Client: The target is small ribosomal subunit protein uS10.

Target sequence: MQNQRIRIRLKAFDHRLIDQATAEIVETAKRTGAQVRGPIPLPTRKERFTVLISPHVNKDARDQYEIRTHLRLVDIVEPTEKTVDALMRLDLAAGVDVQISLG

Starting nanobody, numbered sequentially along its chain: DVQLVESGGGLVQPGGSLRLSCAASGFIFSLYIMGWFRQAPGKEREFIGAIGAKKSITYYEVSEKGRFTISRDNSKNTLYLQMNSLRPEDTAVYYCAADKELKGLYEYDYWGQGTLVTVSS

Structure prediction before any mutation:
Amino acid sequence: MQNQRIRIRLKAFDHRLIDQATAEIVETAKRTGAQVRGPIPLPTRKERFTVLISPHVNKDARDQYEIRTHLRLVDIVEPTEKTVDALMRLDLAAGVDVQISLG
Amino acid sequence: DVQLVESGGGLVQPGGSLRLSCAASGFIFSLYIMGWFRQAPGKEREFIGAIGAKKSITYYEVSEKGRFTISRDNSKNTLYLQMNSLRPEDTAVYYCAADKELKGLYEYDYWGQGTLVTVSS
Repeated sequence: MQNQRIRIRLKAFDHRLIDQATAEIVETAKRTGAQVRGPIPLPTRKERFTVLISPHVNKDARDQYEIRTHLRLVDIVEPTEKTVDALMRLDLAAGVDVQISLG
Repeated sequence: DVQLVESGGGLVQPGGSLRLSCAASGFIFSLYIMGWFRQAPGKEREFIGAIGAKKSITYYEVSEKGRFTISRDNSKNTLYLQMNSLRPEDTAVYYCAADKELKGLYEYDYWGQGTLVTVSS
């Protein structure tokens, strides 16, 4: 059997959606007979934006917005021939992006 | 009749970029997993990767280190392959393929005729 791994990277703006998707991915991989390592939360990416209200005479009228991107990493060891196909057919919630690679 | 028609191939210099398209008709595109393959002269067909029907899940098998990106637009029934940092080794005929049933990731029901990409100085 090959010693190959597949690496699954998940990202989402909503931590509940990413945790649900991660759980579905782990469960599906286990059902196909693969071994799973993780999930490992990766550092959350934060992007801040400042919006000035016009006309503006007071700095306290500024609004600051923050967008957070949550990241998870799952490694699958010894995937079977059905493992990736089953993962590709999952119906995950909108707002979760999943990238699977041989790695 | 099911048709998959690739386009966007051509001659490009090393280091360049190219975006391939695959126009689909004759089936409900949003129900199919779509894949990209390539075949260089004298070599066996190589699986590049695939994208799930709902586009939130992508898989890449070829170790291209992030040079290739698969996407799809279900409103236009079109599959895309963005190729960056192209190398002479990427010269091949590129094929799109469509699969609805659970057969394994390498078995596809429908195939396009291919589009040639030549990477040469």

Consultant: The structures and binding effects all come from a prediction model, so they are presumably sensible guesses, but none is a measurement.

Client: What does E101L do in the binder's CDR3?

Consultant: It leaves predicted binding about the same, so the starting design remains the baseline. Binder E101 hydrogen-bonds through its backbone to target R89, whereas leucine only grazes that residue. The acidic side chain seems to contribute little.

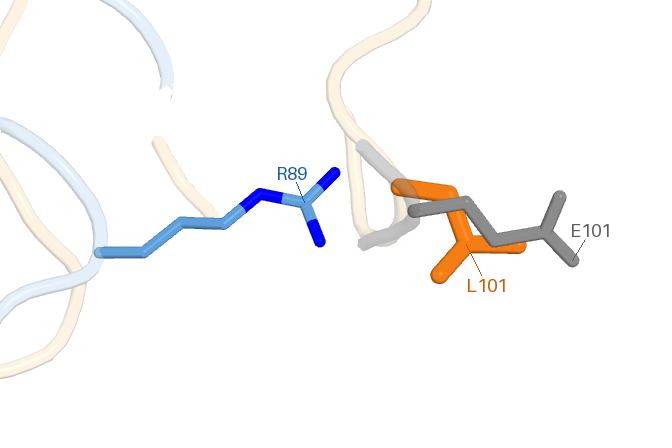
Binder substitution E101L beside target R89, with the old side chain gray, the new one orange and the target in blue. Each close-up shows one of several predicted models, with close polar atoms joined by dashes; the text follows the consensus of the predictions, so the two can differ.

Client: What about I57Y, in CDR2?

Consultant: That mutant underperforms in silico and is dropped. Binder I57 nestles among target M88, L90, L92, V98 and I100, a hydrophobic patch between helix and strand. Tyrosine yields no reliable binding pose, perhaps because its ring and hydroxyl are too bulky and polar for that space.

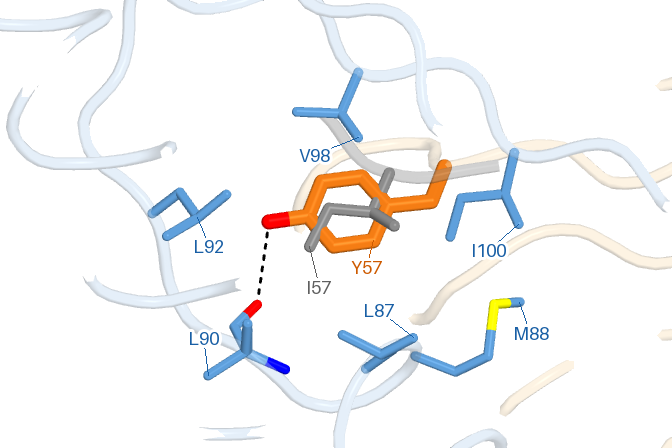
Binder substitution I57Y with target L87, M88, L90, L92, V98 and I100.

Client: And Y59R, further along CDR2?

Consultant: It is predicted to diminish binding, so tyrosine stays. Binder Y59 lies against target V84, M88 and I100. The arginine mutant cannot be placed with confidence, but a flexible, charged side chain is plausibly a poor replacement for a ring on this nonpolar surface.

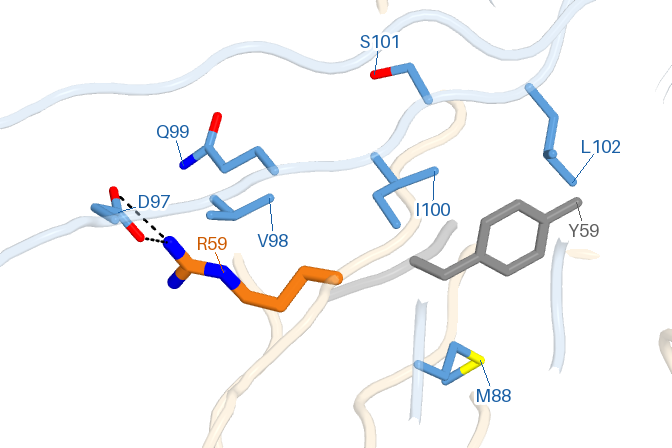
Binder substitution Y59R with target M88 and the stretch from D97 to L102.

Client: How does I51L fare in the same loop?

Consultant: It gives a predicted loss, and the baseline stands. Binder I51 has only marginal contact with target M88, and the mutant's pose is uncertain, so contacts do not explain the result. Isoleucine's shape may help support CDR2 itself.

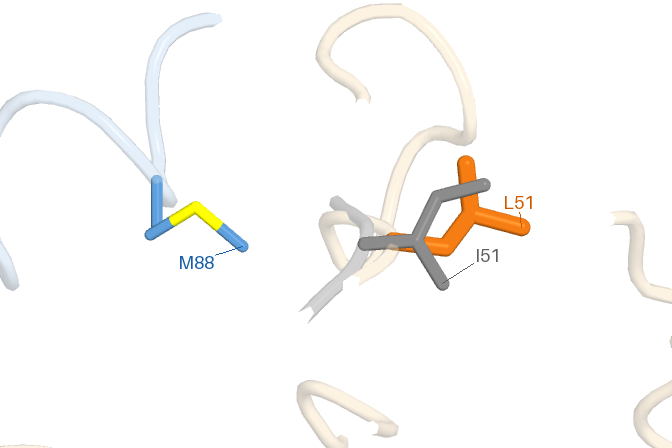
Binder substitution I51L with target M88.

Client: Suppose G52S and S56R in CDR2 come together with K103R in CDR3?

Consultant: The combination outperforms the starting design in silico and becomes the baseline. Binder R56 keeps the backbone hydrogen bond that serine makes with target V98 and also rests against target A93 and A94. Binder positions 52 and 103 still only brush target M88 and R89, respectively, while binder Y59 gains contact with target L102. Arginine's longer reach at 56 could be the reason, but no substitution is tested alone, so none can take the credit.

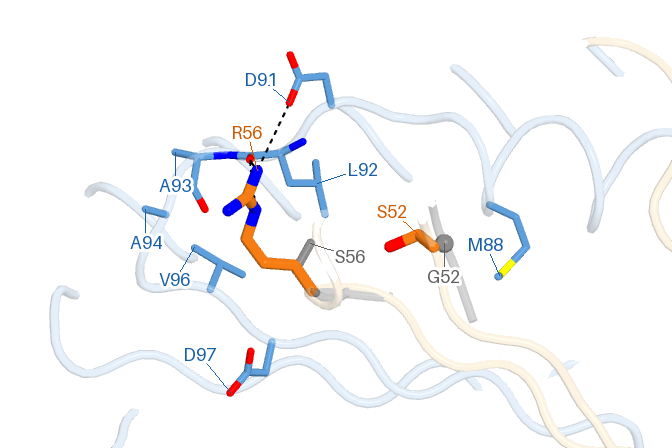
Binder substitutions S56R and G52S with target residues including M88, A93, A94 and D97.

Client: What happens with L102D in the binder's CDR3?

Consultant: Predicted binding holds level, and the baseline keeps leucine. Binder L102 only skims target R89 here, whereas aspartate presses against it and forms a salt bridge. It also sits near the negatively charged target D85, so attraction and repulsion may cancel.

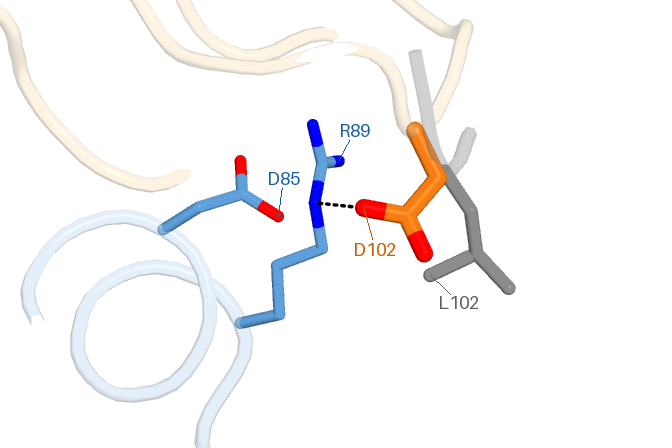
Binder substitution L102D with target D85 and R89.

Client: And L31S, over in CDR1?

Consultant: That is a predicted gain, and it joins the baseline. Neither residue makes lasting contact with the target, and binder Y59 loses its contact with target L102, so the interface offers no clear explanation. A small polar residue may simply suit this loop better.

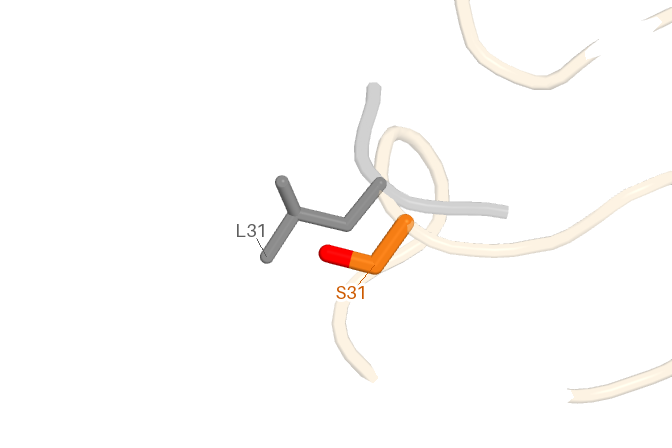
Binder substitution L31S, with no target residue near enough to be drawn.

Client: What does T58L do in CDR2?

Consultant: It underperforms severely in silico and is discarded. Binder T58 pairs its backbone with those of target V98 and I100, as neighboring strands do in a sheet. With leucine, no dependable pose emerges. Threonine branches at its beta carbon, which favors an extended backbone, so replacing it may undermine the pairing.

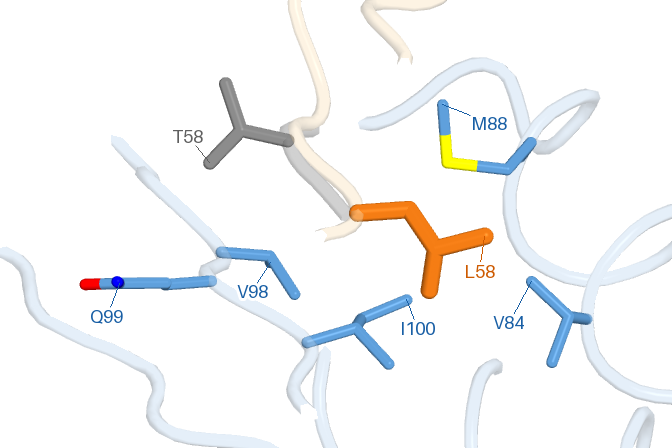
Binder substitution T58L, overlaid on the earlier design's pose, with target V84, M88, V98, Q99 and I100.

Client: How about a ring at binder position 51, with I51F?

Consultant: The predicted loss is large, so isoleucine stays. Its slight contact with target M88 explains little, and this mutant also lacks a trustworthy pose. Since leucine does harm and the bigger phenylalanine does more, I infer a tight shape requirement within the binder.

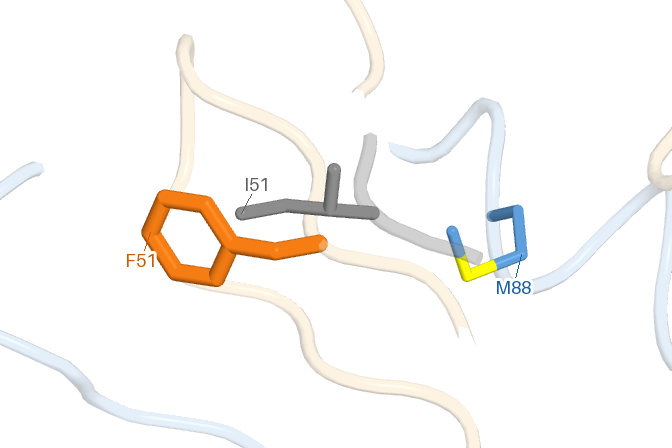
Binder substitution I51F with target M88.

Client: What comes of reversing a charge in CDR3, with D99K?

Consultant: It is predicted to boost binding and is carried forward. Binder D99 forms a salt bridge with target R89, while K99 forms one with target D85, a helical turn away. Binder L102 also gains contact with target D85, and binder R56 hydrogen-bonds to the backbone of target A93. The helix offers both charges, and switching partners may let the loop sit more favorably.

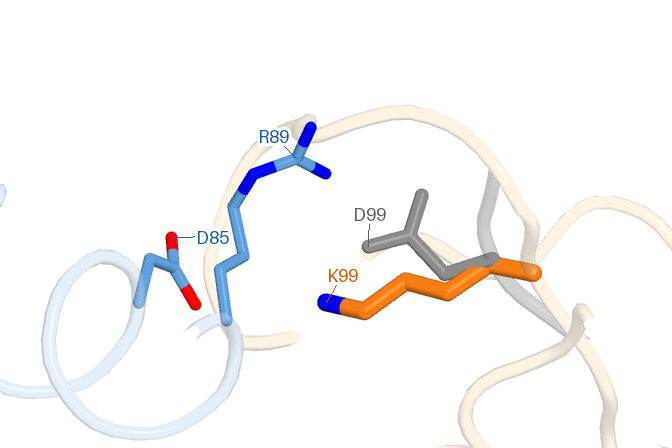
Binder substitution D99K with target D85 and R89.

Client: And L105Y, also in CDR3?

Consultant: Predicted binding diminishes sharply, and the baseline is unchanged. Binder L105 rests on target V84. Tyrosine keeps that contact and reaches target M1 and E81 as well, but touching more residues need not mean fitting better. The larger ring may disturb how CDR3 lies against the helix.

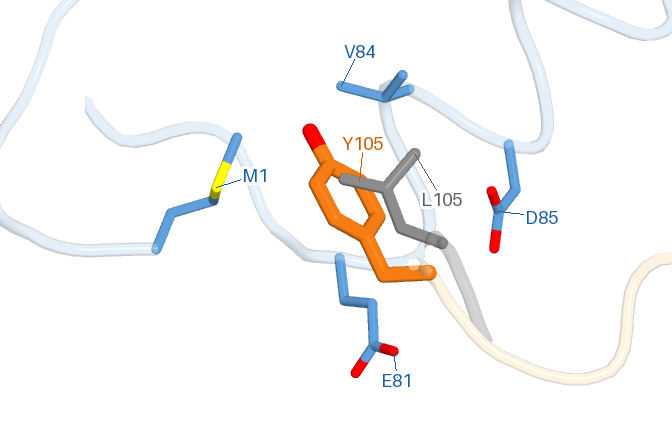
Binder substitution L105Y with target M1, E81, V84 and D85.

Client: What does L102D do now that the binder carries K99?

Consultant: This time it outperforms the baseline in silico and is adopted. Binder L102 lies against target D85 and R89, whereas aspartate hardly reaches R89. Elsewhere, the backbone of binder L105 gains a hydrogen bond to target D85 and binder Y106 settles against target E81, although binder R56 loses its hydrogen bond to target A93.

The benefit therefore looks indirect, perhaps a repositioning of CDR3. Nearby K99 may make an acid more welcome, but L31S has also entered since the earlier attempt. Either way, a substitution's effect can depend on its background.

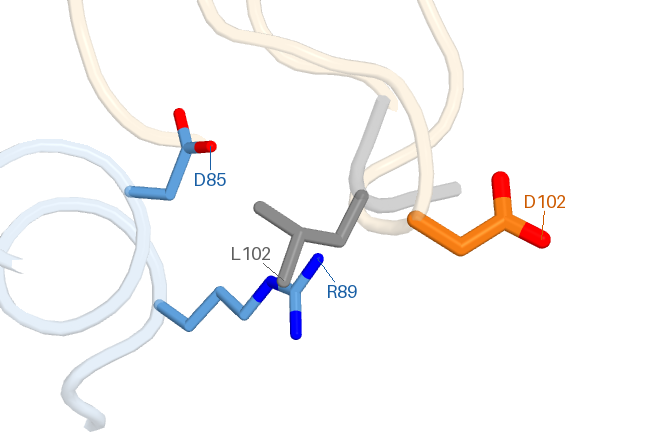
Binder substitution L102D alongside target D85 and R89.

Client: Back in CDR2, how does Y59V fare?

Consultant: It brings a predicted loss and is set aside. In this baseline, binder Y59 contacts target V84 and I100, while valine contacts target M88, I100 and L102. Binder V62 gains a backbone hydrogen bond with target L102 and contact with G103. However, binder I57 loses target L90, and binder Y106 loses target E81. The smaller side chain may favor the end of the target strand at the expense of contacts around the helix.

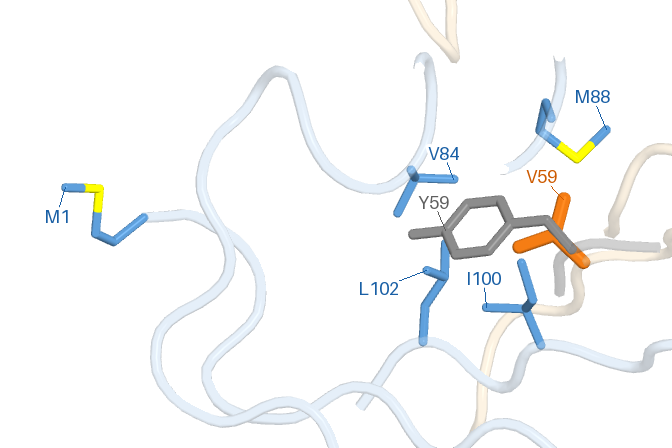
Binder substitution Y59V with target M1, V84, M88, I100 and L102.

Client: And methionine there, Y59M?

Consultant: It also underperforms in silico, so Y59 remains. Methionine keeps target V84 and I100 and adds M88 and L102, and binder V62 again pairs with the backbone of target L102. Yet binder L105 loses its hydrogen bond to target D85, and binder Y106 parts from target E81. With arginine, valine and methionine all falling short, tyrosine's broad, rigid ring seems to offer something that hydrophobicity alone does not.

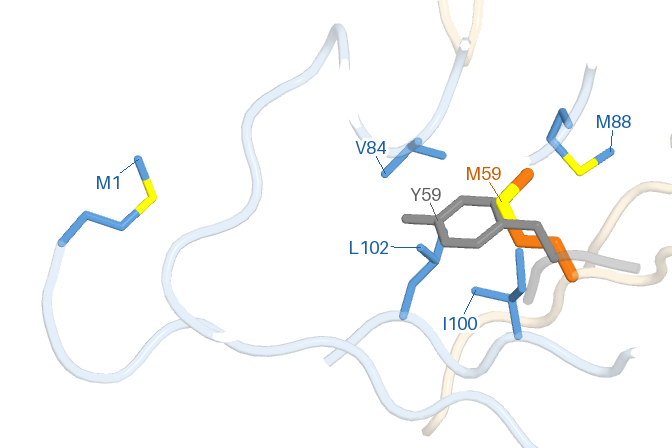
Binder substitution Y59M with target M1, V84, M88, I100 and L102.

Client: What does E101L do on the current baseline?

Consultant: It is again neutral in silico and is not kept. Here both glutamate and leucine hydrogen-bond to target R89 through the binder's backbone, an interaction that does not need an acidic side chain.

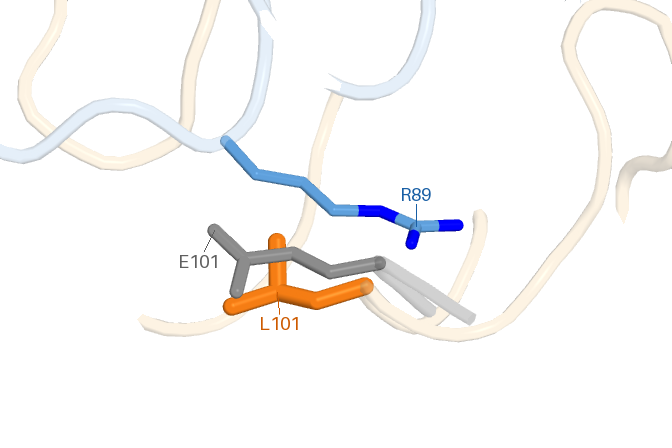
Binder substitution E101L with target R89.

Client: How about I28T, in CDR1?

Consultant: There is no appreciable predicted change, so the baseline keeps I28. Neither isoleucine nor the more polar threonine touches the target consistently, which fits that result.

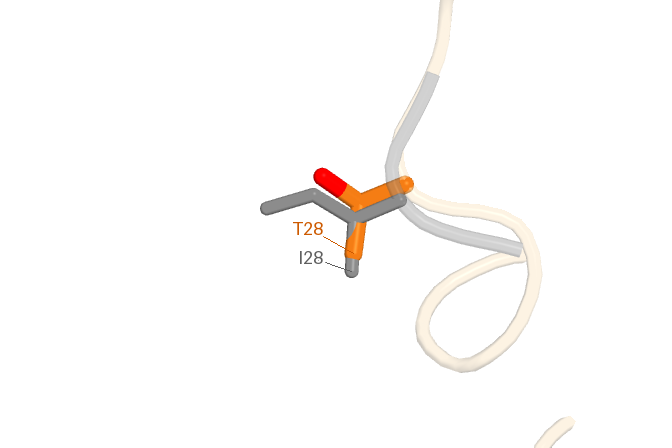
Binder substitution I28T, with no target residue close enough to show.

Client: What if R103K restores the original lysine in CDR3?

Consultant: The mutant roughly matches the baseline in silico, and R103 stays. Arginine grazes target D85 and R89, and lysine grazes only D85. Binder K99 regains a salt bridge with target D85 that the baseline no longer shows, without evident benefit. Either positive side chain seems acceptable at 103.

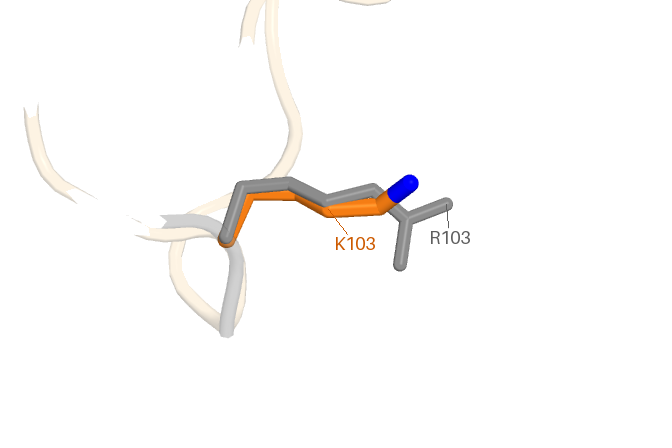
Binder substitution R103K, with no target residue close enough to be drawn.

Client: And S52N and I57M in CDR2, combined with E101S in CDR3?

Consultant: Together they are predicted to diminish binding, and none is retained. Binder N52 hydrogen-bonds to the backbone of target M88, which serine only brushes. Binder M57 stays in the hydrophobic patch but trades target L90 for L87, and binder S101 preserves the backbone hydrogen bond to target R89. Binder R56 gains a salt bridge with target D97 but leaves A94, and binder I33 loses target M88. The new polar contacts may not repay the altered packing, though no single substitution can be blamed.

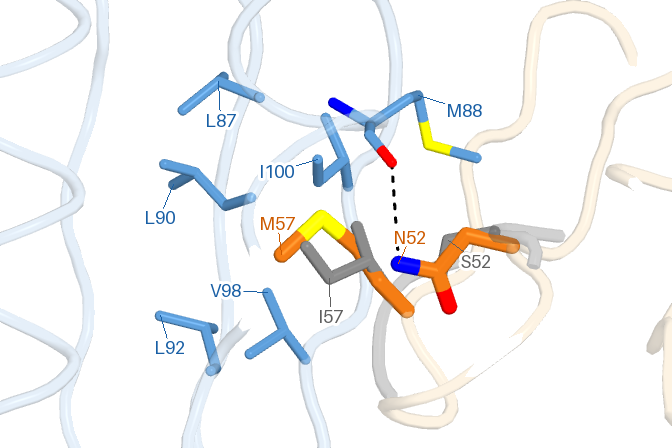
Binder substitutions I57M and S52N with target L87, M88, L90, L92, V98 and I100.

Client: Which design comes out best overall?

Consultant: The one carrying L31S, G52S, S56R, D99K, L102D and K103R, which far outperforms the starting design in silico and has a confidently predicted interface.

Final sequence: DVQLVESGGGLVQPGGSLRLSCAASGFIFSSYIMGWFRQAPGKEREFIGAISAKKRITYYEVSEKGRFTISRDNSKNTLYLQMNSLRPEDTAVYYCAAKKEDRGLYEYDYWGQGTLVTVSS

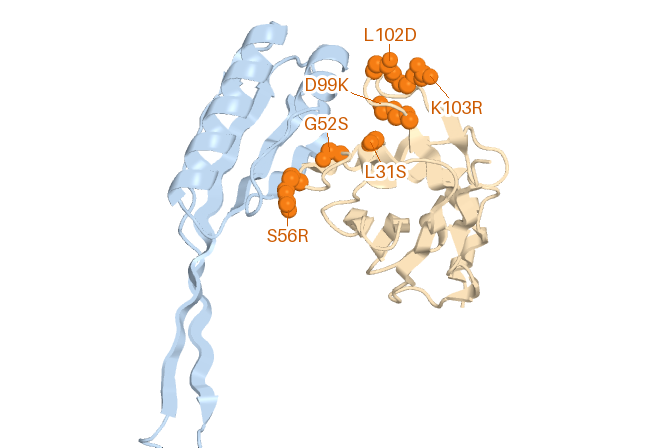
The whole final complex, with the target pale blue, the binder pale orange and the side chains that differ from the start as orange spheres.

Client: So what does this target want from a binder?

Consultant: The predictions favor an extended CDR2 edge, with binder R56, T58 and the adjoining framework residue Y60 pairing backbone to backbone along target V98, I100 and L102. Beside that edge, they favor a compact, branched isoleucine at binder 57 for the hydrophobic patch and an aromatic tyrosine at 59 over target V84 and I100. Binder I33, R56 and E61 add packing on target M88, A94 and L102, respectively.

Along the target helix, the favored CDR3 places a leucine at 105 on target V84 and a tyrosine at 106 on target E81, with backbone hydrogen bonds from binder 101 and 105 to target R89 and D85. Lysine at binder 99 and, in that background, aspartate at 102 are preferred, as is serine at 31, although none makes a substantial contact in the final model. Binder positions 28, 101 and 103 tolerate the single substitutions tried.

The predictions argue against tyrosine's bulk at binder 57 or 105, giving up the ring at 59, leucine at 58, and leucine or phenylalanine at 51. Overall, they favor keeping the strand pairing and close hydrophobic fit over adding contacts at their expense.